Researcher: The target is a DUF2620 domain-containing protein from Chloroflexota, possibly a single domain of it: MATIYIGGVGKADLKRLLEQRRDPTLNVVVSNDLEAGQLLKRRSDAYYIGTCHTGAGGSLGALMAFLGRQRCHTFGRQARVSVEEVQKLLAAGIRAFGVSVDQINTVVPVLVEAIQSYQPPRS

The starting design is a 64-residue minibinder: SYEFNGNEQETRERFSIEIIRELIILLIRFIRSQIRRGGDPRFIRGLIRLLIAMIRVYRRKLNQ

In silico complex, binder last:
Amino acid sequence: MATIYIGGVGKADLKRLLEQRRDPTLNVVVSNDLEAGQLLKRRSDAYYIGTCHTGAGGSLGALMAFLGRQRCHTFGRQARVSVEEVQKLLAAGIRAFGVSVDQINTVVPVLVEAIQSYQPPRS
Amino acid sequence: SYEFNGNEQETRERFSIEIIRELIILLIRFIRSQIRRGGDPRFIRGLIRLLIAMIRVYRRKLNQ
Repeated sequence: MATIYIGGVGKADLKRLLEQRRDPTLNVVVSNDLEAGQLLKRRSDAYYIGTCHTGAGGSLGALMAFLGRQRCHTFGRQARVSVEEVQKLLAAGIRAFGVSVDQINTVVPVLVEAIQSYQPPRS
Repeated sequence: SYEFNGNEQETRERFSIEIIRELIILLIRFIRSQIRRGGDPRFIRGLIRLLIAMIRVYRRKLNQ
């Protein structure tokens, strides 16, 4: 089971999109960057997707301060995001992803596919 | 731009005074880094507003 914390200005659209998958292996939790920053410090099996209008620093906000920039990635308005690209980010330790509200429907499905196919190292 | 979308009372109830202090220190360090790197002024202002809100939470917990 993968837990995905979601936040930012597009969190309602994000929740709707993820719940429409009707996937019992996916646990979606509405949160914010402060709360998620503390939760993700201790977990490698939890993820955060943040949203803002540009998909840049504001999409993750203070999470970058709390979790560290090395665990965060913002896509901005990147036109193409592949599952392979996300898998490389996950392997590098990235657990927090910033997405533009305009690209929720194109980027988030790719993020979820990569997260669900990712096999983290045994604890 | 950046705007924290959490709740001040929820933050006060969920985090210990020690955790809030640690988060304040991390946020100050990050803001200084953003200023040094010439970061987006609107983003920095949002972080500063959050910092002020977190300091208020810290002070209220000191008075419990």

How does it sit?

Modeller: All structures and binding effects here come from computation, not measurement. The binder's Phe15, Leu23, Leu26 and Met54 cover a hydrophobic patch around target Leu34 and Phe66, while its Phe30 and Phe43 rest against target Met64. Binder Tyr2 hydrogen-bonds to target Asp33, and binder Arg14 and Glu22 form salt bridges with target Glu35 and Lys41. Binder Arg37 lies near a like charge, target Arg69.

Researcher: Should the binder substitution Gln34Glu go into the affinity-maturation round?

Modeller: Yes; it is predicted to boost binding. Gln34, in the binder's second helix, only grazes target Arg69, whereas glutamate forms a salt bridge with it. That charge pairing probably helps, and this variant becomes the working design.

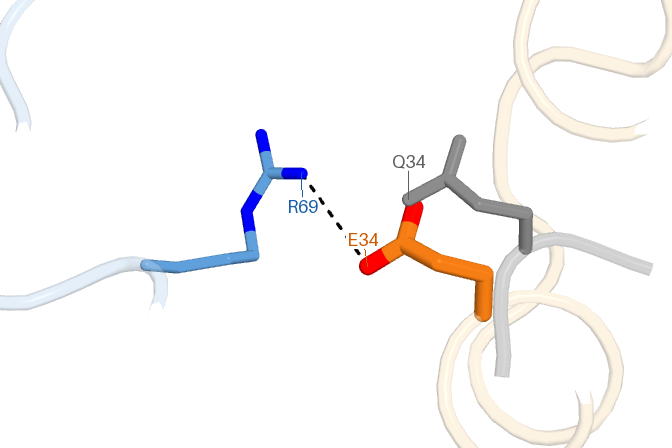
Gln34Glu beside target Arg69, with the old side chain gray, the new one orange and target residues blue. Dashes in these pictures mark polar contacts in a single prediction; some don't hold up in repeat predictions, and the text doesn't count them.

Researcher: In which direction do Phe15Thr and Arg37Tyr push binding?

Modeller: Sharply downward, in the prediction. Binder Phe15 lies in a loop against target Leu34 and Glu35, and binder Arg37 touches target Arg69. The variant cannot be placed reliably, so its contacts are unknown. Losing the ring at 15 may matter, but neither substitution is isolated.

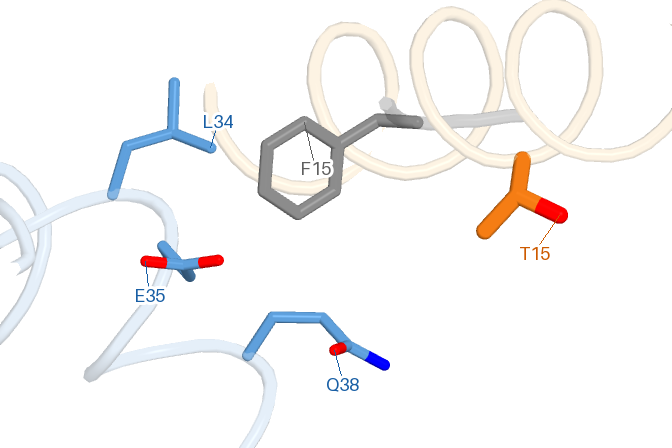
Phe15Thr laid onto the earlier design's pose, with target Leu34, Glu35 and Gln38.

Researcher: For the Tyr2Ile and Arg37Tyr variant, what is the direction of any change?

Modeller: Downward: predicted binding deteriorates greatly. Neither new side chain keeps a steady contact, so the hydrogen bond to target Asp33 and the packing on target Arg69 disappear. The pose shifts, and binder Phe4 leaves target Asn32 and Leu34. Any relief from separating two arginines appears outweighed.

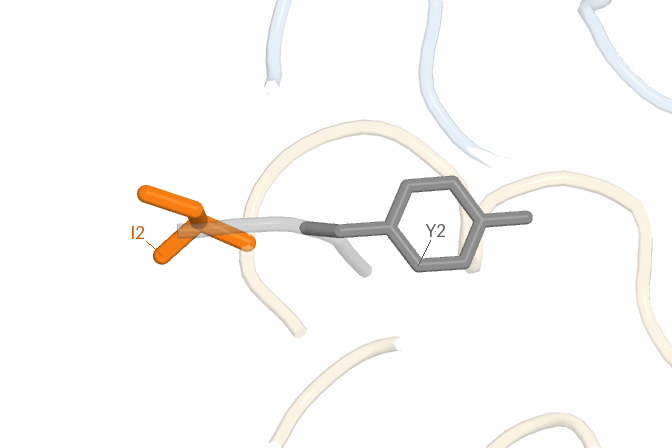
Tyr2Ile, with the old binder laid onto the new pose.

Researcher: If Glu8Gln were the only difference from the working design, would binding remain the same?

Modeller: No, it is expected to decrease. Glu8, in the binder's first helix, has no lasting contact, while glutamine touches target Asn32 and Leu34 and hydrogen-bonds to target Asp33. However, binder Tyr2 loses its own bond to that aspartate, which may be a poor exchange.

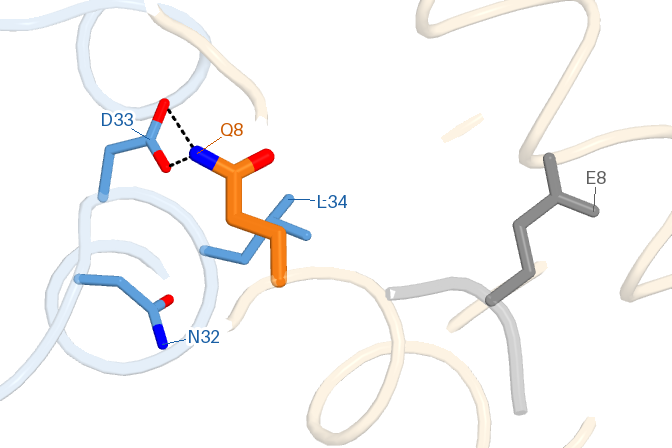
Glu8Gln near target Asn32, Asp33 and Leu34, with the old binder laid onto the new pose.

Researcher: Should Phe15Met and Leu23Val go into affinity maturation?

Modeller: No; they seem to undermine modelled binding. Both original residues pack against target Leu34. Methionine only brushes target Gln38, valine keeps just target Phe66, and the pose shifts. Thinner coverage of the hydrophobic patch is a plausible cause.

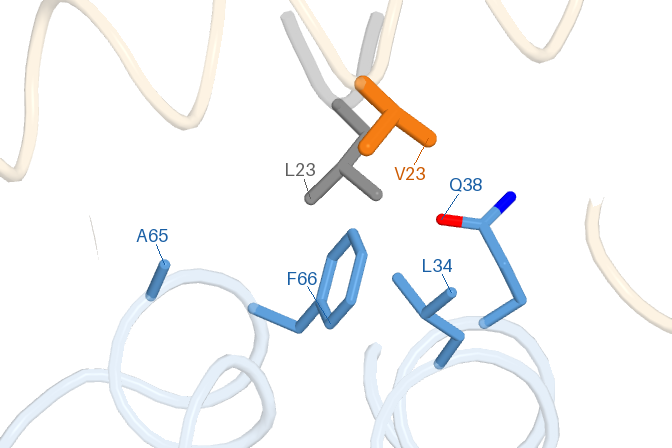
Leu23Val with target Leu34, Gln38, Ala65 and Phe66.

Researcher: Which way do Asn5Asp and Phe30Tyr push binding?

Modeller: Downward, by prediction. In the binder's opening loop, aspartate turns a hydrogen bond with target Lys11 into a salt bridge, but sits near negatively charged target Asp33. Tyrosine keeps phenylalanine's contacts with target Met64, Ala65 and Arg69. Either charge repulsion or the added hydroxyl could be responsible.

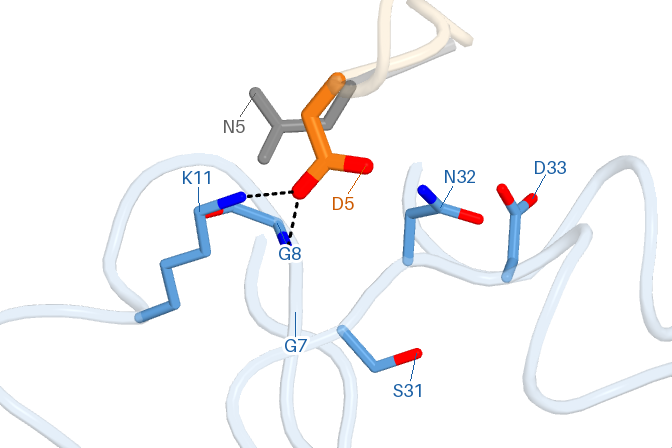
Asn5Asp with target Gly8, Lys11, Asn32 and Asp33.

Researcher: For Glu8Gln with Phe15Trp, which way does binding move, if at all?

Modeller: Upward: predicted binding improves. Tryptophan keeps phenylalanine's contact with target Leu34 and exchanges target Glu35 for Gln38 and Phe66. Glutamine again bonds to target Asp33, and in the shifted pose binder Tyr2 keeps its bond too. Since Glu8Gln alone is unfavorable, the larger ring spanning the patch probably helps, alone or in partnership. Both enter the working design.

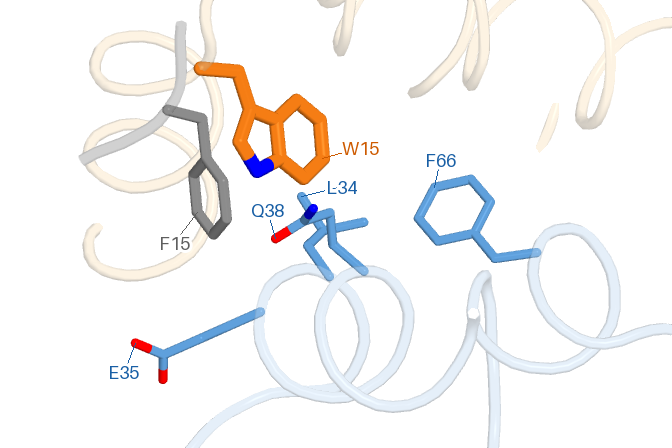
Phe15Trp with target Leu34, Glu35, Gln38 and Phe66.

Researcher: If Thr11Tyr were the only difference, would binding stay the same?

Modeller: No, it is predicted to fall steeply. Tyrosine retains threonine's hydrogen bond to target Asn32 and contact with target Leu34, but loses target Glu35. Nearby, binder Gln8 loses its hold on target residues 32 to 34, suggesting that the bulky ring disturbs how the first helix sits.

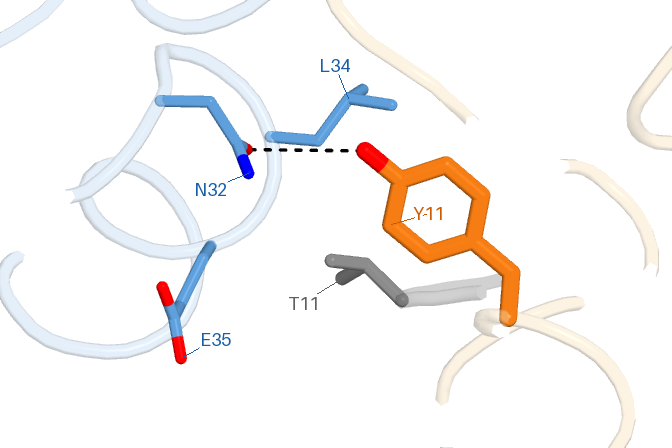
Thr11Tyr with target Asn32, Leu34 and Glu35.

Researcher: Should Gln8Ile and Arg12Ile go into the maturation round?

Modeller: Yes; they seem to boost computed binding. Binder Ile8 gives up the bond to target Asp33 but still packs on target Leu34, which binder Ile12 touches less than arginine does. Binder Phe4 gains target Asp33, and binder Met54 gains target Phe66. The contacts at the substituted positions don't explain the gain. Both substitutions are carried forward.

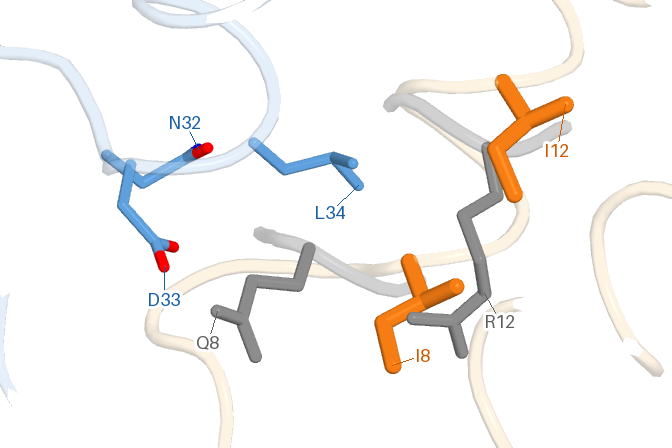
Gln8Ile and Arg12Ile with target Asn32, Asp33 and Leu34.

Researcher: In which direction do Trp15Phe and Glu34Gln push binding?

Modeller: Downward, as modelled. Phenylalanine still meets target Leu34 and Gln38 but cannot supply the hydrogen bond that tryptophan now makes to target Glu35. Glutamine forfeits the salt bridge to target Arg69. Either loss could contribute.

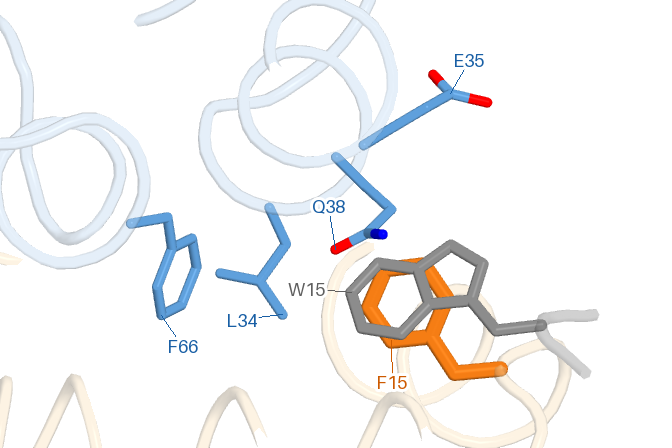
Trp15Phe with target Leu34, Glu35, Gln38 and Phe66.

Researcher: For the Tyr2Ser and Glu34Gln variant, what is the direction of any change?

Modeller: Downward: predicted binding deteriorates. Serine seems too short to replace tyrosine, which bonds to target Asp33 and lies over target Gly58 and Gly61. The bridge to target Arg69 also goes, so this trial cannot apportion the cost.

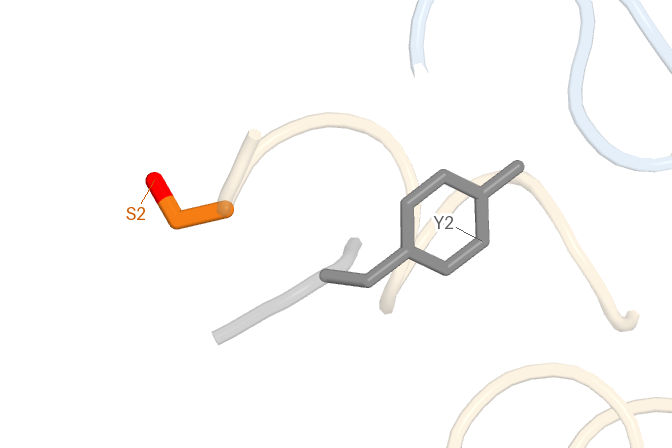
Tyr2Ser, with the old binder laid onto the new pose.

Researcher: If Asn5Gly and Leu23Gly were the only differences, would binding hold steady?

Modeller: No, it is expected to decrease. Binder position 5 hardly meets the target either way. Binder Leu23, though, nestles against target Gln38, Lys41 and Phe66, and glycine only skims the last. Glycine removes hydrophobic surface and may also loosen the second helix.

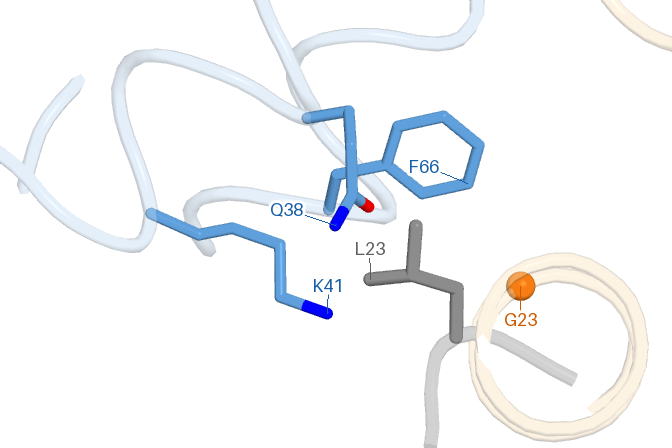
Leu23Gly with target Gln38, Lys41 and Phe66.

Researcher: Should Ile8Gln and Ile20Leu go into affinity maturation?

Modeller: Yes; the pair is predicted to boost binding. Glutamine keeps isoleucine's contact with target Leu34, adds target Asn32 and restores the hydrogen bond to target Asp33. Binder Trp15 also regains target Phe66. Binder position 20 has no steady target contact before or after, but given glutamine's mixed showing, leucine may matter indirectly. Both join the working design.

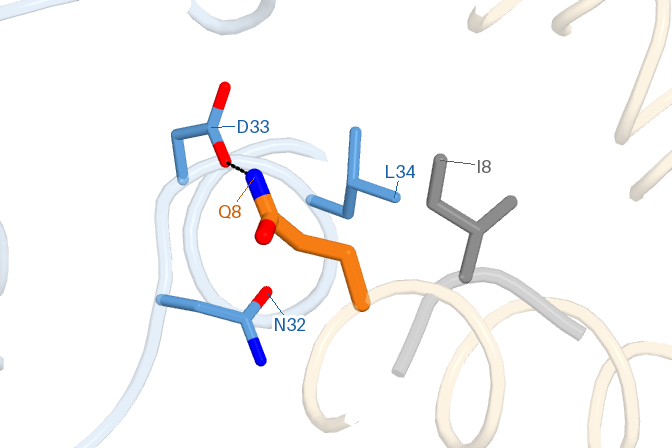
Ile8Gln with target Asn32, Asp33 and Leu34.

Researcher: Which way do Glu34Gln and Asn63Ser push binding?

Modeller: Nowhere much; predicted binding stays about level. The salt bridge to target Arg69 is lost, while position 63, in the binder's third helix, makes no lasting contact in either form. The contacts don't explain this tolerance, so the bridge may be dispensable here. The working design keeps Glu34 and Asn63.

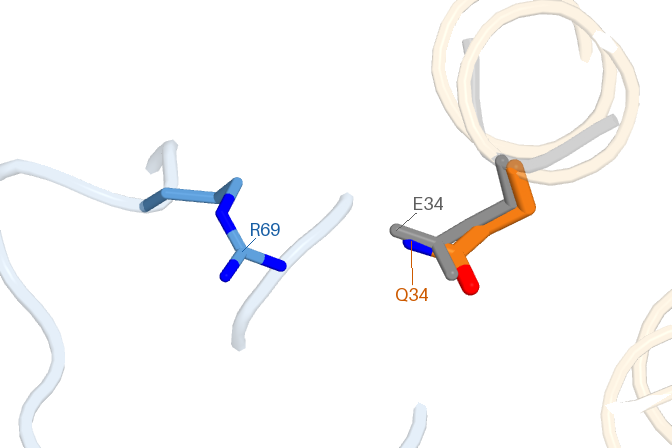
Glu34Gln beside target Arg69.

Researcher: For Leu26Asp with Phe30Arg, which way does binding move, if at all?

Modeller: Downward: modelled binding deteriorates severely. Aspartate forms a salt bridge with target Lys41 but abandons leucine's packing on target Phe66. Arginine bonds to the backbone of target Ala65 but loses phenylalanine's contacts with target Met64 and Arg69. The new polar links apparently cannot repay the cost of putting charges on a largely hydrophobic surface.

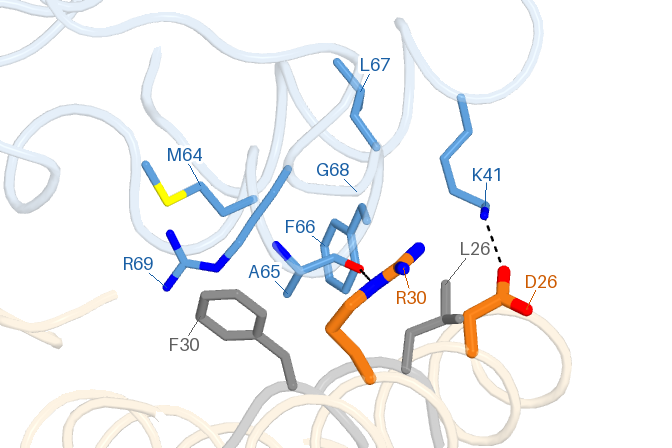
Leu26Asp and Phe30Arg with target Lys41, Met64, Ala65, Phe66 and Arg69.

Researcher: If Ser1Trp and Glu34Tyr were the only differences, would binding remain the same?

Modeller: No, it is predicted to decrease. Serine only grazes target Gly58, and tryptophan adds just a glancing touch on target His53. Tyrosine cannot form the salt bridge to target Arg69, and binder Ser33 loses its hydrogen bond there too. The two large rings seem to offer little in return.

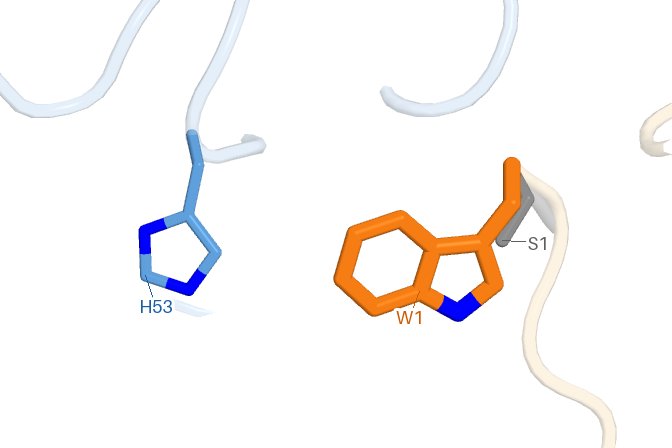
Ser1Trp near target His53.

Researcher: Should Phe30Leu and Leu50Phe go into the maturation round?

Modeller: No; they seem to undermine computed binding badly. Binder Leu30 keeps target Met64 and Ala65 but no longer reaches target Arg69. Binder Phe50 keeps target Leu34 and adds target Ala62, yet binder Gln8, Ile12 and Ile19 all lose packing. Shorter reach at 30 or crowding at 50 could be responsible.

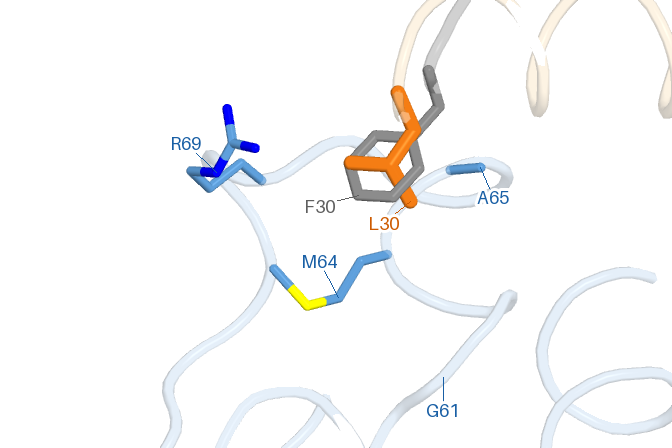
Phe30Leu with target Gly61, Met64, Ala65 and Arg69.

Researcher: In which direction do Ile19Leu and Phe43Leu push binding?

Modeller: Neither way; predicted binding roughly stays put. Binder Leu19 meets target Gln38 as isoleucine does. Binder Leu43 keeps target Gly57 while releasing target Gly61 and Met64, suggesting some latitude there. Neither substitution is carried forward.

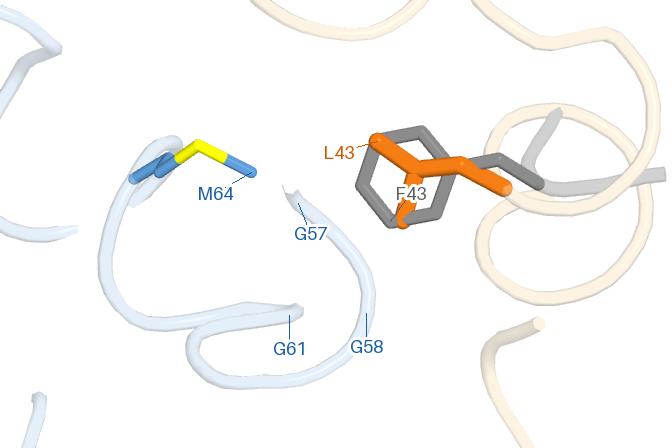
Phe43Leu with target Gly57, Gly58, Gly61 and Met64.

Researcher: Which design ranks best overall?

Modeller: The one carrying Glu8Gln, Arg12Ile, Phe15Trp, Ile20Leu and Gln34Glu relative to the start. It is predicted to bind far better than the starting design, with a confidently modelled interface.

Its sequence is: SYEFNGNQQETIERWSIEILRELIILLIRFIRSEIRRGGDPRFIRGLIRLLIAMIRVYRRKLNQ

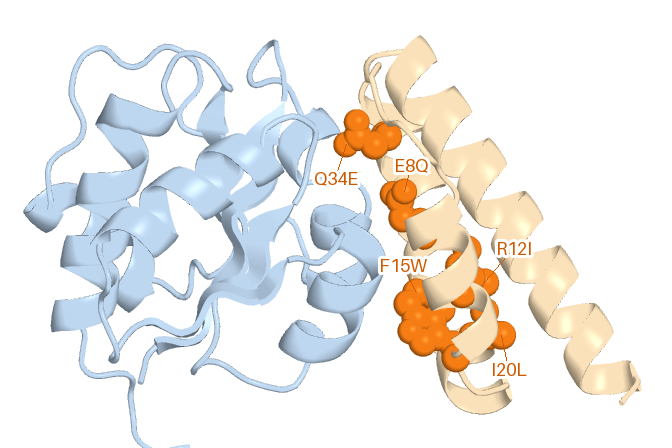
The final complex, with the target pale blue, the binder pale orange and side chains that differ from the start as orange spheres.

Researcher: What does this target want from a binder?

Modeller: The predictions favor broad hydrophobic coverage of target Leu34, Met64, Ala65 and Phe66, supplied by the binder's tryptophan at 15, leucines at 23, 26 and 50, and phenylalanine at 30. Around that center they favor well-placed polar groups: binder Tyr2 bonding to target Asp33, and a compact Thr11 on the binder bonding to target Asn32. Binder Arg14 and Glu22 provide complementary charges, though no trial varies them. Glutamate at binder position 34 suits target Arg69, but its benefit depends on context, as does that of glutamine at 8. Binder positions 19 and 43 appear to tolerate leucine.

The predictions disfavor a bulky tyrosine at binder position 11. They also disfavor variants that shrink positions 2, 15, 23 or 30, enlarge 50, put charges at 26 and 30, or bring an acid close to target Asp33. Those warnings come from paired substitutions, so each is less certain for any single position.